Variants of a nanobody against a Dehalococcoides FAS1-like dehydratase domain

The target was the FAS1-like dehydratase domain-containing protein from Dehalococcoides.

Target sequence: MLNTKYTLEDLRANPGLKLLPLRLVIERGMVERFCRATGDDVENWQAEAPPSLALTLGFGQMLEAISADNITVLHGSSELESLKPLEIGQEVVVETSLLSLRERPGKMGLSSFLNFEMQVSNNKGELLAKVCQLAIVYSA

Starting nanobody, numbered sequentially along the chain: QLQLVESGGGLVQAGGSMRLSCAASGSISDDVMGWHRQAPGKQRELVAAISGNITQYEDSVKGRFTISRDNTKNTVYLQMNSLKVEDTAVYYCARIYGGENDADYWGQGTQVTVSS

The two are predicted to dock like this:
């Protein structure tokens, strides 16, 4: 397993950086846990996952990618564009790119605003969802 | 369609060095490229990857192997130093897609044999 952690300097120097793609299966247990956490009724989701499940699929990889050195990560915002259903049991590919990095002074010192895009596709290459995640990062 | 052709493999003594090259038939500058290897009886594994200017390595080769890319020549390299017998494998160049151990384009592979 490759080490996928990046420093802020790495990210600054690499606009458009693509992370290693993830392959995973949309599992029923995953959907059940998501529904329990969000208060949704899992019986509404027999063949398909809630579209908002897409927000979770690349999030862990994103957090791991920016966890190098002693930095603090805050989640800023999420945006979802749902294009096609996430079918339970299907294999999906999550491709994550750093779209932008912006820095500004704040109350806790210099903050970095990292905008990541995740594209979720099926094994036929069809785009199912696009997710944008804003991470706010500052060094301790 | 992208074609990937590896070269540079062969027989080398333990402790030696070898450089692998992977010529691509088109631009790879925007791609995540990797070198994978498959030892006898083992699964193919990603050894090194490059995206933009960022390189990443499997722990067992870190410090010994260096992946690089010349976008003007559409070529990816793997410089292998301090080779060990356990580095013996078929090495494949790949455009990574669908997972770190998967690709939509693979080279045919080049054999690297490290003798003690």
């Amino acid at each position: 397993m490759l080490n996928t952690k990046y420093t802020l300097e790495d990210l600054r120097a690499n606009p458009g950086l693509k992370l290693l793609p993830l392959r995973l299966v949309i599992e029923r247990g995953m959907v059940e846990r998501f529904c329990r956490a969000t208060g949704d009724d899992v019986e509404n989701w027999q063949a398909e996952a809630p579209p908002s499940l897409a927000l979770t699929l690349g999030f862990g990889q994103m957090l791991e990618a920016i966890s190098a050195d002693n930095i603090t990560v805050l989640h800023g915002s999420s945006e979802l564009e749902s294009l096609k259903p996430l079918e339970i049991g299907q294999e999906v590919v999550v491709e994550t790119s750093l779209l932008s990095l912006r820095e500004r002074p704040g109350k806790m010192g210099l903050s970095s605003f990292l905008n990541f895009e995740m594209q979720v596709s099926n094994n036929k290459g069809e785009l199912l969802a696009k997710v944008c995640q804003l991470a706010i990062v500052y060094s301790a | 369609q992208l074609q990937l052709v590896e070269s540079g493999g062969g027989l080398v003594q333990a402790g030696g060095s070898m450089r692998l090259s992977c010529a691509a038939s088109g631009s790879i500058s925007d791609d995540v490229m990797g070198w994978h290897r498959q030892a006898p009886g083992k699964q193919r594994e990603l050894v090194a990857a490059i995206s933009g200017n960022i390189t990443q390595y499997e722990d067992s080769v870190k410090g010994r192997f260096t992946i690089s890319r010349d976008n003007t020549k559409n070529t990816v390299y793997l410089q292998m130093n301090s080779l060990k017998v356990e580095d013996t494998a078929v090495y494949y160049c790949a455009r990574i897609y669908g997972g770190e151990n998967d690709a939509d384009y693979w080279g045919q592979g080049t054999q690297v044999t490290v003798s003690s």

All structures and binding effects here were computed, and none was tested by experiment.

The first step was A49V+E100D. The binder's Ala49, in CDR2, grazed target Leu2 and Leu20, while its Glu100, in CDR3, lay lightly against target Met1, Leu2, Leu20 and Pro21. Predicted binding was weaker than for the start, which remained the working design. The variant could not be placed reliably on the target, and neither mutation could be blamed alone.

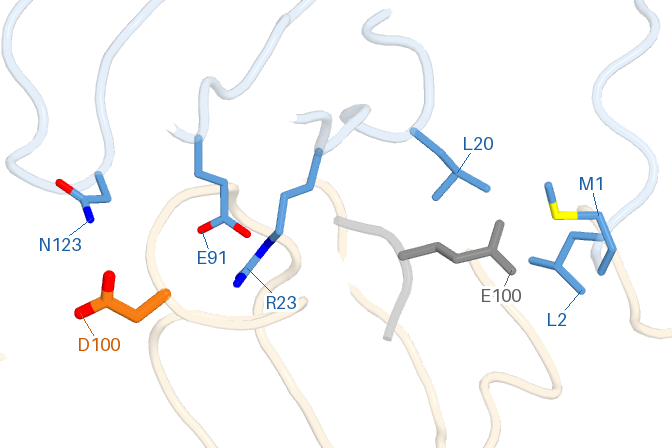
E100D laid onto the earlier design's pose, with the old side chain gray, the new one orange, and target residues including Met1, Leu2, Leu20 and Arg23 blue. Each close-up shows one of several predicted models, with close polar atoms joined by dashes; the discussion ignores those that don't recur across predictions.

Next, A49D changed only the alanine beside target Leu2 and Leu20. The computed effect was unfavorable, and the mutation was dropped. No dependable pose emerged, but a carboxylate between two leucines would probably lose water without finding a polar partner.

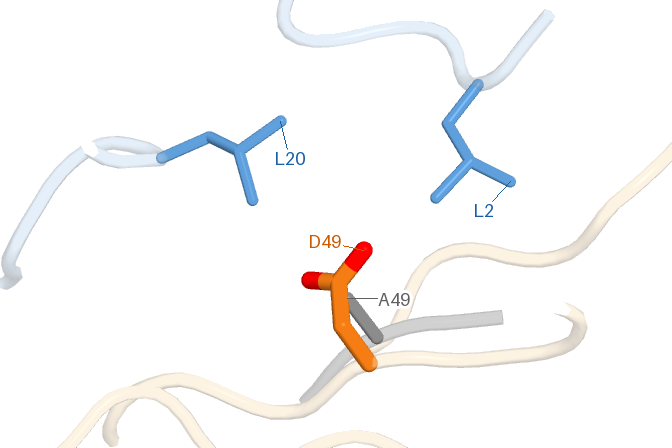
A49D with target Leu2 and Leu20.

A49F put an aromatic ring at that same lightly contacting position. The modeled hold tightened, and this became the working design. Phe49 packed against target Leu2, Thr4 and Leu20, apparently filling a largely nonpolar space that a methyl group could not. The binder's Glu58 and Asp59 also gained hydrogen bonds to the backbone of target Met1, while its Gln56 lost one to target Tyr6.

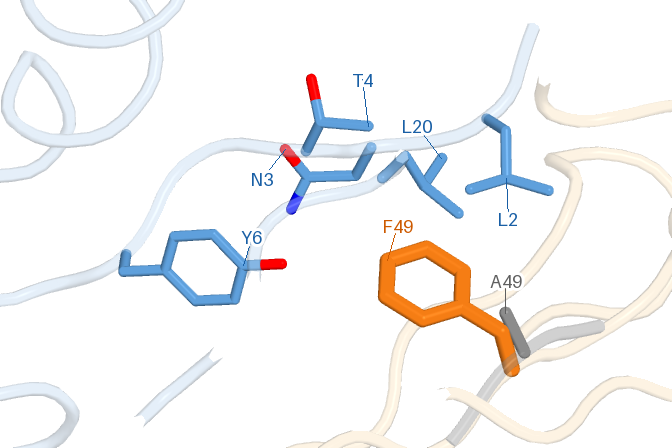
A49F with target Leu2, Asn3, Thr4, Tyr6 and Leu20.

V32Q+F49S+G98D altered all three CDRs. The binder's Val32 had rested on target Lys18, its Phe49 on the leucine patch, and its Gly98 backbone had bonded to target Arg23. This binder was predicted to fall far short of the working design and was set aside. It had no trustworthy pose. Losing nonpolar surface and constraining the glycine's backbone were both plausible causes.

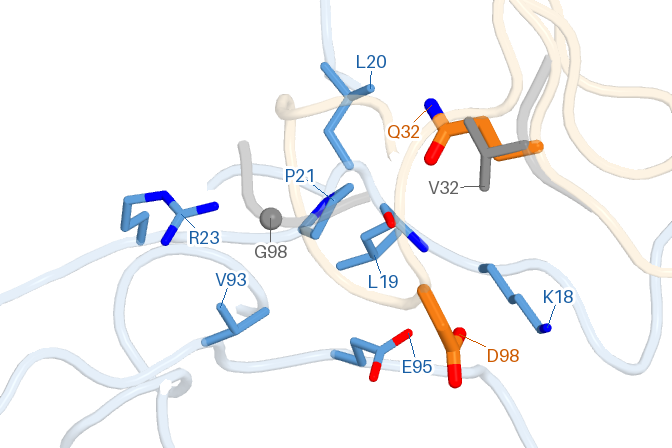
G98D and V32Q laid onto the earlier design's pose, near target Lys18, Pro21, Arg23 and Glu95.

F49L+I96L+G99D replaced the same ring along with two CDR3 residues: Ile96, which sat against target Leu20 and Pro21, and Gly99, which skimmed that proline. Against the working design, predicted binding was far weaker, and nothing was kept. With no reliable pose, the altered hydrophobic shapes and the added charge could not be told apart as causes.

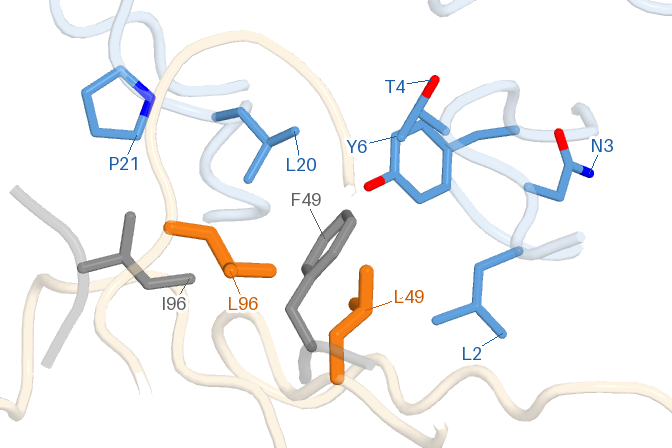
F49L and I96L with target Leu2, Thr4, Leu20 and Pro21.

I54V shortened a CDR2 side chain that lay against target Tyr6, Asp10, Asn14 and Leu17. The estimated effect was favorable, and Val54 joined the working design. It touched the same residues, so the contacts did not explain the gain. Perhaps the smaller branched side chain fitted this partly polar site more easily.

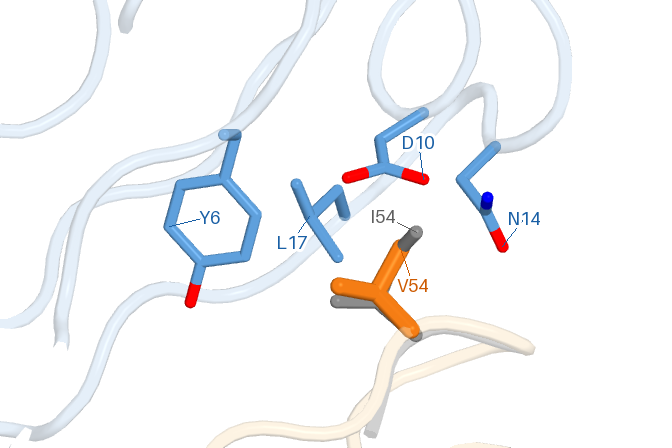
I54V with target Tyr6, Asp10, Asn14 and Leu17.

Y97F removed the hydroxyl from a CDR3 tyrosine that leaned on target Glu95. The modeled hold was neither tighter nor looser, and the tyrosine stayed. The phenylalanine only brushed target Pro21 and Glu95, suggesting that neither the hydroxyl nor close packing here contributed much.

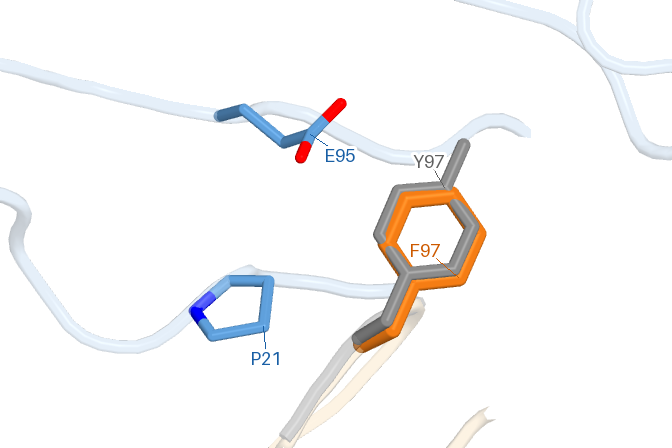
Y97F with target Pro21 and Glu95.

V32I+N53D enlarged the CDR1 valine resting on target Lys18 and put a charge on a CDR2 residue whose backbone bonded to target Asn14. This binder was predicted to outbind the working design, and both mutations were carried forward. Ile32 now reached target Leu20 as well as Lys18, and Asp53 kept the backbone bond. In CDR3, Glu100 settled onto target Leu20 while Tyr97 lost its packing against target Glu95. Better coverage of the leucine was a likely contributor, though the step did not separate the mutations.

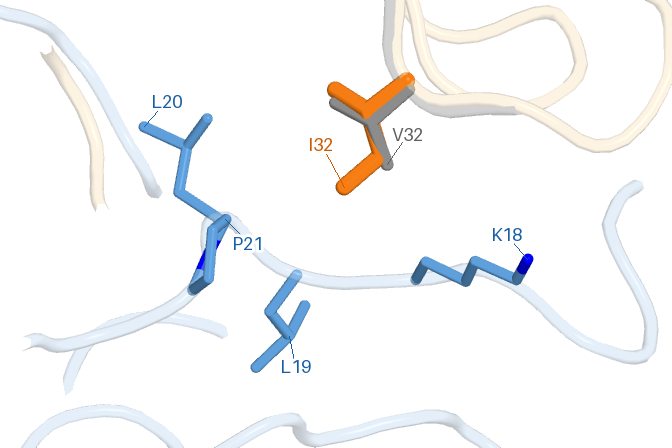
V32I with target Lys18, Leu19, Leu20 and Pro21.

Q56Y replaced a CDR2 glutamine that by now lay against target Asn3 and Tyr6 and hydrogen-bonded to Asn3 and the Lys5 backbone. Computed binding was far weaker than for the working design, so the glutamine remained. The tyrosine instead contacted target Leu2 and Thr4. Elsewhere, the binder's Glu58 and Asp59 lost bonds to the backbone of target Met1, and framework Leu46 came off target Leu20. The bulky ring may have disturbed how the target's N-terminal segment lay along the binder.

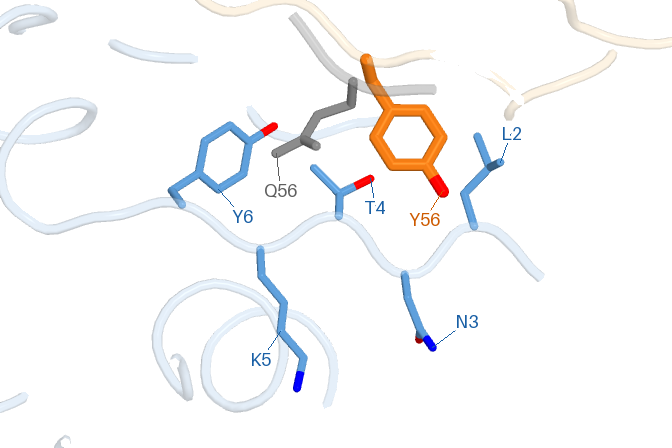
Q56Y with target Leu2 through Tyr6.

F49A+T55G removed the ring from target Leu2 and Leu20, together with a CDR2 threonine side chain that had no lasting target contact. The predicted net effect was about nil, and the pair was not adopted. Ala49 scarcely reached the leucines, and Gly55 made no steady contact either. The binder's Gln56 and Glu58 lost hydrogen bonds to target Asn3 and Met1, respectively, although Gln56 gained packing against target Thr4. The contacts did not explain the even result.

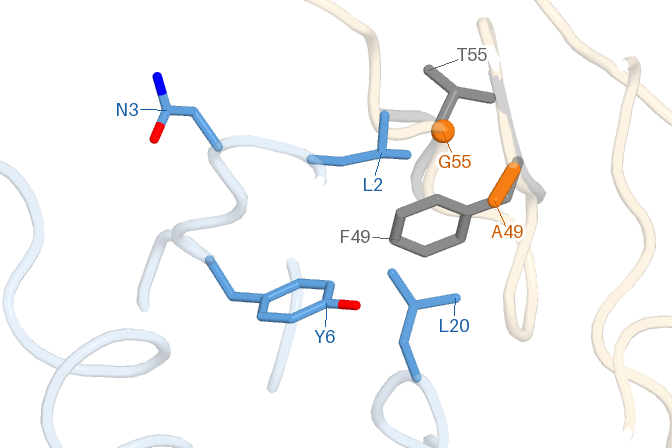
F49A and T55G with target Leu2, Asn3, Tyr6 and Leu20.

F49A alone took the same ring off the two target leucines. The modeled hold loosened, and Phe49 was retained. The alanine again made only glancing contact, and the binder's Gln56 traded its bonds to target Asn3 and Lys5 for one to Tyr6. Set beside the previous step, this implied that T55G had offset the loss of the ring, perhaps by letting CDR2 adopt a more comfortable backbone conformation.

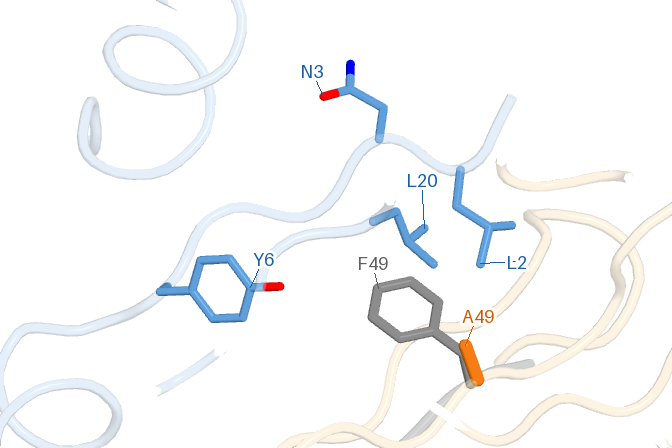
F49A with target Leu2, Asn3, Tyr6 and Leu20.

E100F replaced the CDR3 glutamate lying against target Leu20. The variant was predicted to underperform the working design by a wide margin and was discarded. Yet Phe100 packed against target Leu2, Thr4 and Leu20, so the contacts alone did not account for the drop. One possibility was that a second ring crowded the patch already occupied by the binder's Phe49.

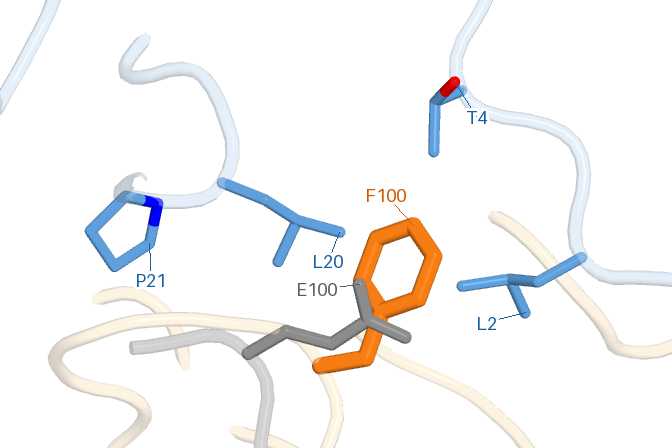
E100F with target Leu2, Thr4, Leu20 and Pro21.

F49I+D53T+Q56W changed three CDR2 residues: the ring on target Leu2 and Leu20, the aspartate bonded through its backbone to target Asn14, and the glutamine engaging target Asn3, Lys5 and Tyr6. Expected binding was far weaker than for the working design, which stood unchanged. No convincing pose was found. Bulk at position 56 was a reasonable suspect after Q56Y, but the other mutations could have contributed.

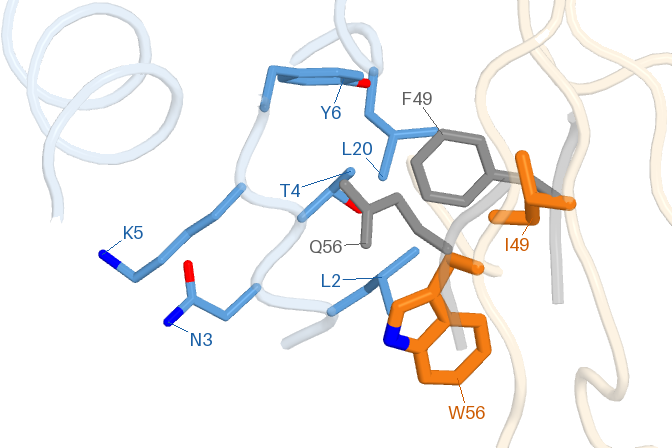
Q56W and F49I with target Leu2 through Tyr6 and Leu20.

I32V+F49A shrank two binder side chains that shared target Leu20, the first also touching Lys18 and the second Leu2. The computed effect was unfavorable, and both larger residues stayed. Val32 retained only target Lys18, Ala49 hardly met the leucines, and the binder's Glu58 and Asp59 lost bonds to target Met1. Uncovering the leucine patch probably mattered, but F49A had been unfavorable alone, so the cost of I32V was unresolved.

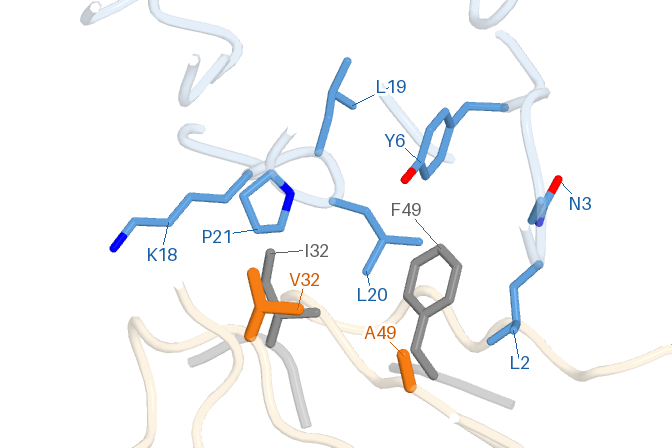
I32V and F49A with target Leu2, Lys18, Leu20 and their neighbors.

T55G+Y57E+E58D altered the end of CDR2. There Thr55 had no steady contact, Tyr57 made a main-chain hydrogen bond with the backbone of target Asn3, and Glu58 lay against target Met1 and bonded to its backbone. The predicted hold was tighter, and all three entered the working design. Gly55 stayed out of steady contact and Glu57 only grazed target Leu2 and Asn3, but Asp58 bonded to the backbones of both target Met1 and Leu2. The binder's Asp53 added a bond to target Asn14, while its Asp59 lost a side-chain bond to target Met1 but kept the main-chain one. The shorter carboxylate may have suited the target's N-terminus, and the glycine may have helped again, but no mutation could be credited alone.

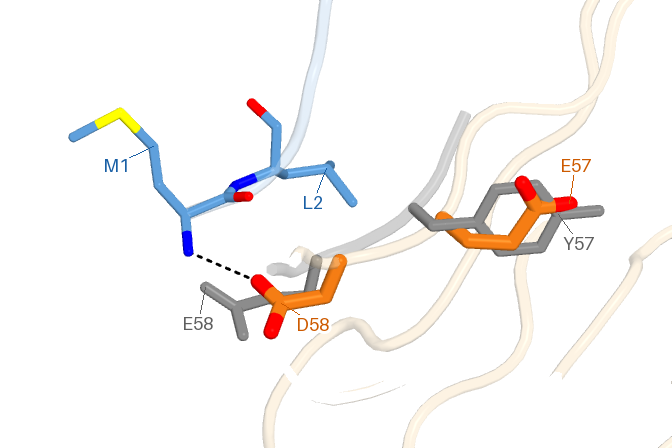
E58D and Y57E with target Met1 and Leu2.

Q56T shortened the binder glutamine that engaged target Asn3, Lys5 and Tyr6. This variant was predicted to match the working design, and Gln56 was kept. The threonine made only faint contact with target Leu2, Asn3 and Thr4, and the binder's Asp58 lost its bond to target Leu2. The glutamine's hydrogen bonds thus seemed dispensable, pointing to size as the likelier problem with tyrosine.

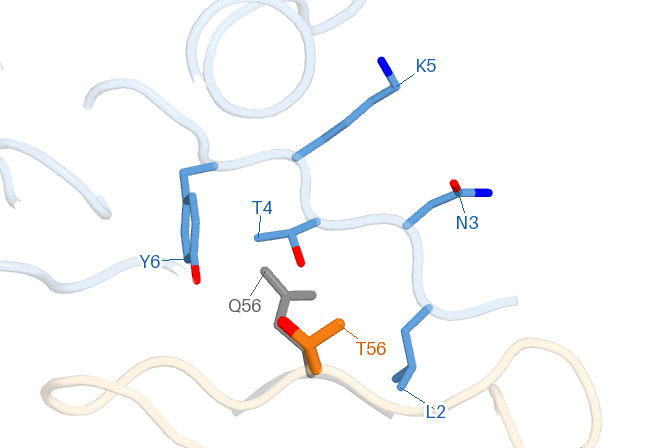
Q56T with target Leu2 through Tyr6.

The best design of the series carried V32I+A49F+N53D+I54V+T55G+Y57E+E58D. It was predicted to bind far better than the start, and its interface was modeled with confidence.

Final sequence: QLQLVESGGGLVQAGGSMRLSCAASGSISDDIMGWHRQAPGKQRELVAFISGDVGQEDDSVKGRFTISRDNTKNTVYLQMNSLKVEDTAVYYCARIYGGENDADYWGQGTQVTVSS

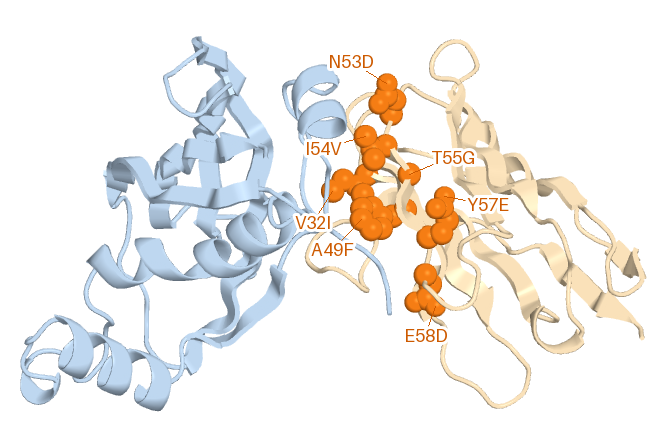
The whole final complex, with the target pale blue, the binder pale orange and the side chains that differ from the start as orange spheres.

Overall, the predictions favored a binder that covered the target's Leu2, Leu20 and Pro21 with well-fitted nonpolar side chains. Phenylalanine at binder position 49 had the clearest support, accompanied by isoleucines at 32 and 96 and framework Leu46. At binder position 54, against target Tyr6 and Asp10, valine was preferred to isoleucine.

Around that core, the favored design made polar contacts: Asp58 and Asp59 with the target's N-terminal backbone, Asp53 with target Asn14, Asp30 and Ser51 with target Lys18, and the Gly98 backbone and an Asp102 salt bridge with target Arg23. None of these was tested singly. Glycine at binder position 55 appeared useful without steady target contact, position 56 accepted glutamine or threonine, and position 97 accepted tyrosine or phenylalanine. The predictions argued against alanine or aspartate at binder position 49, and against a large aromatic at 56 or 100, even where the ring made new contacts.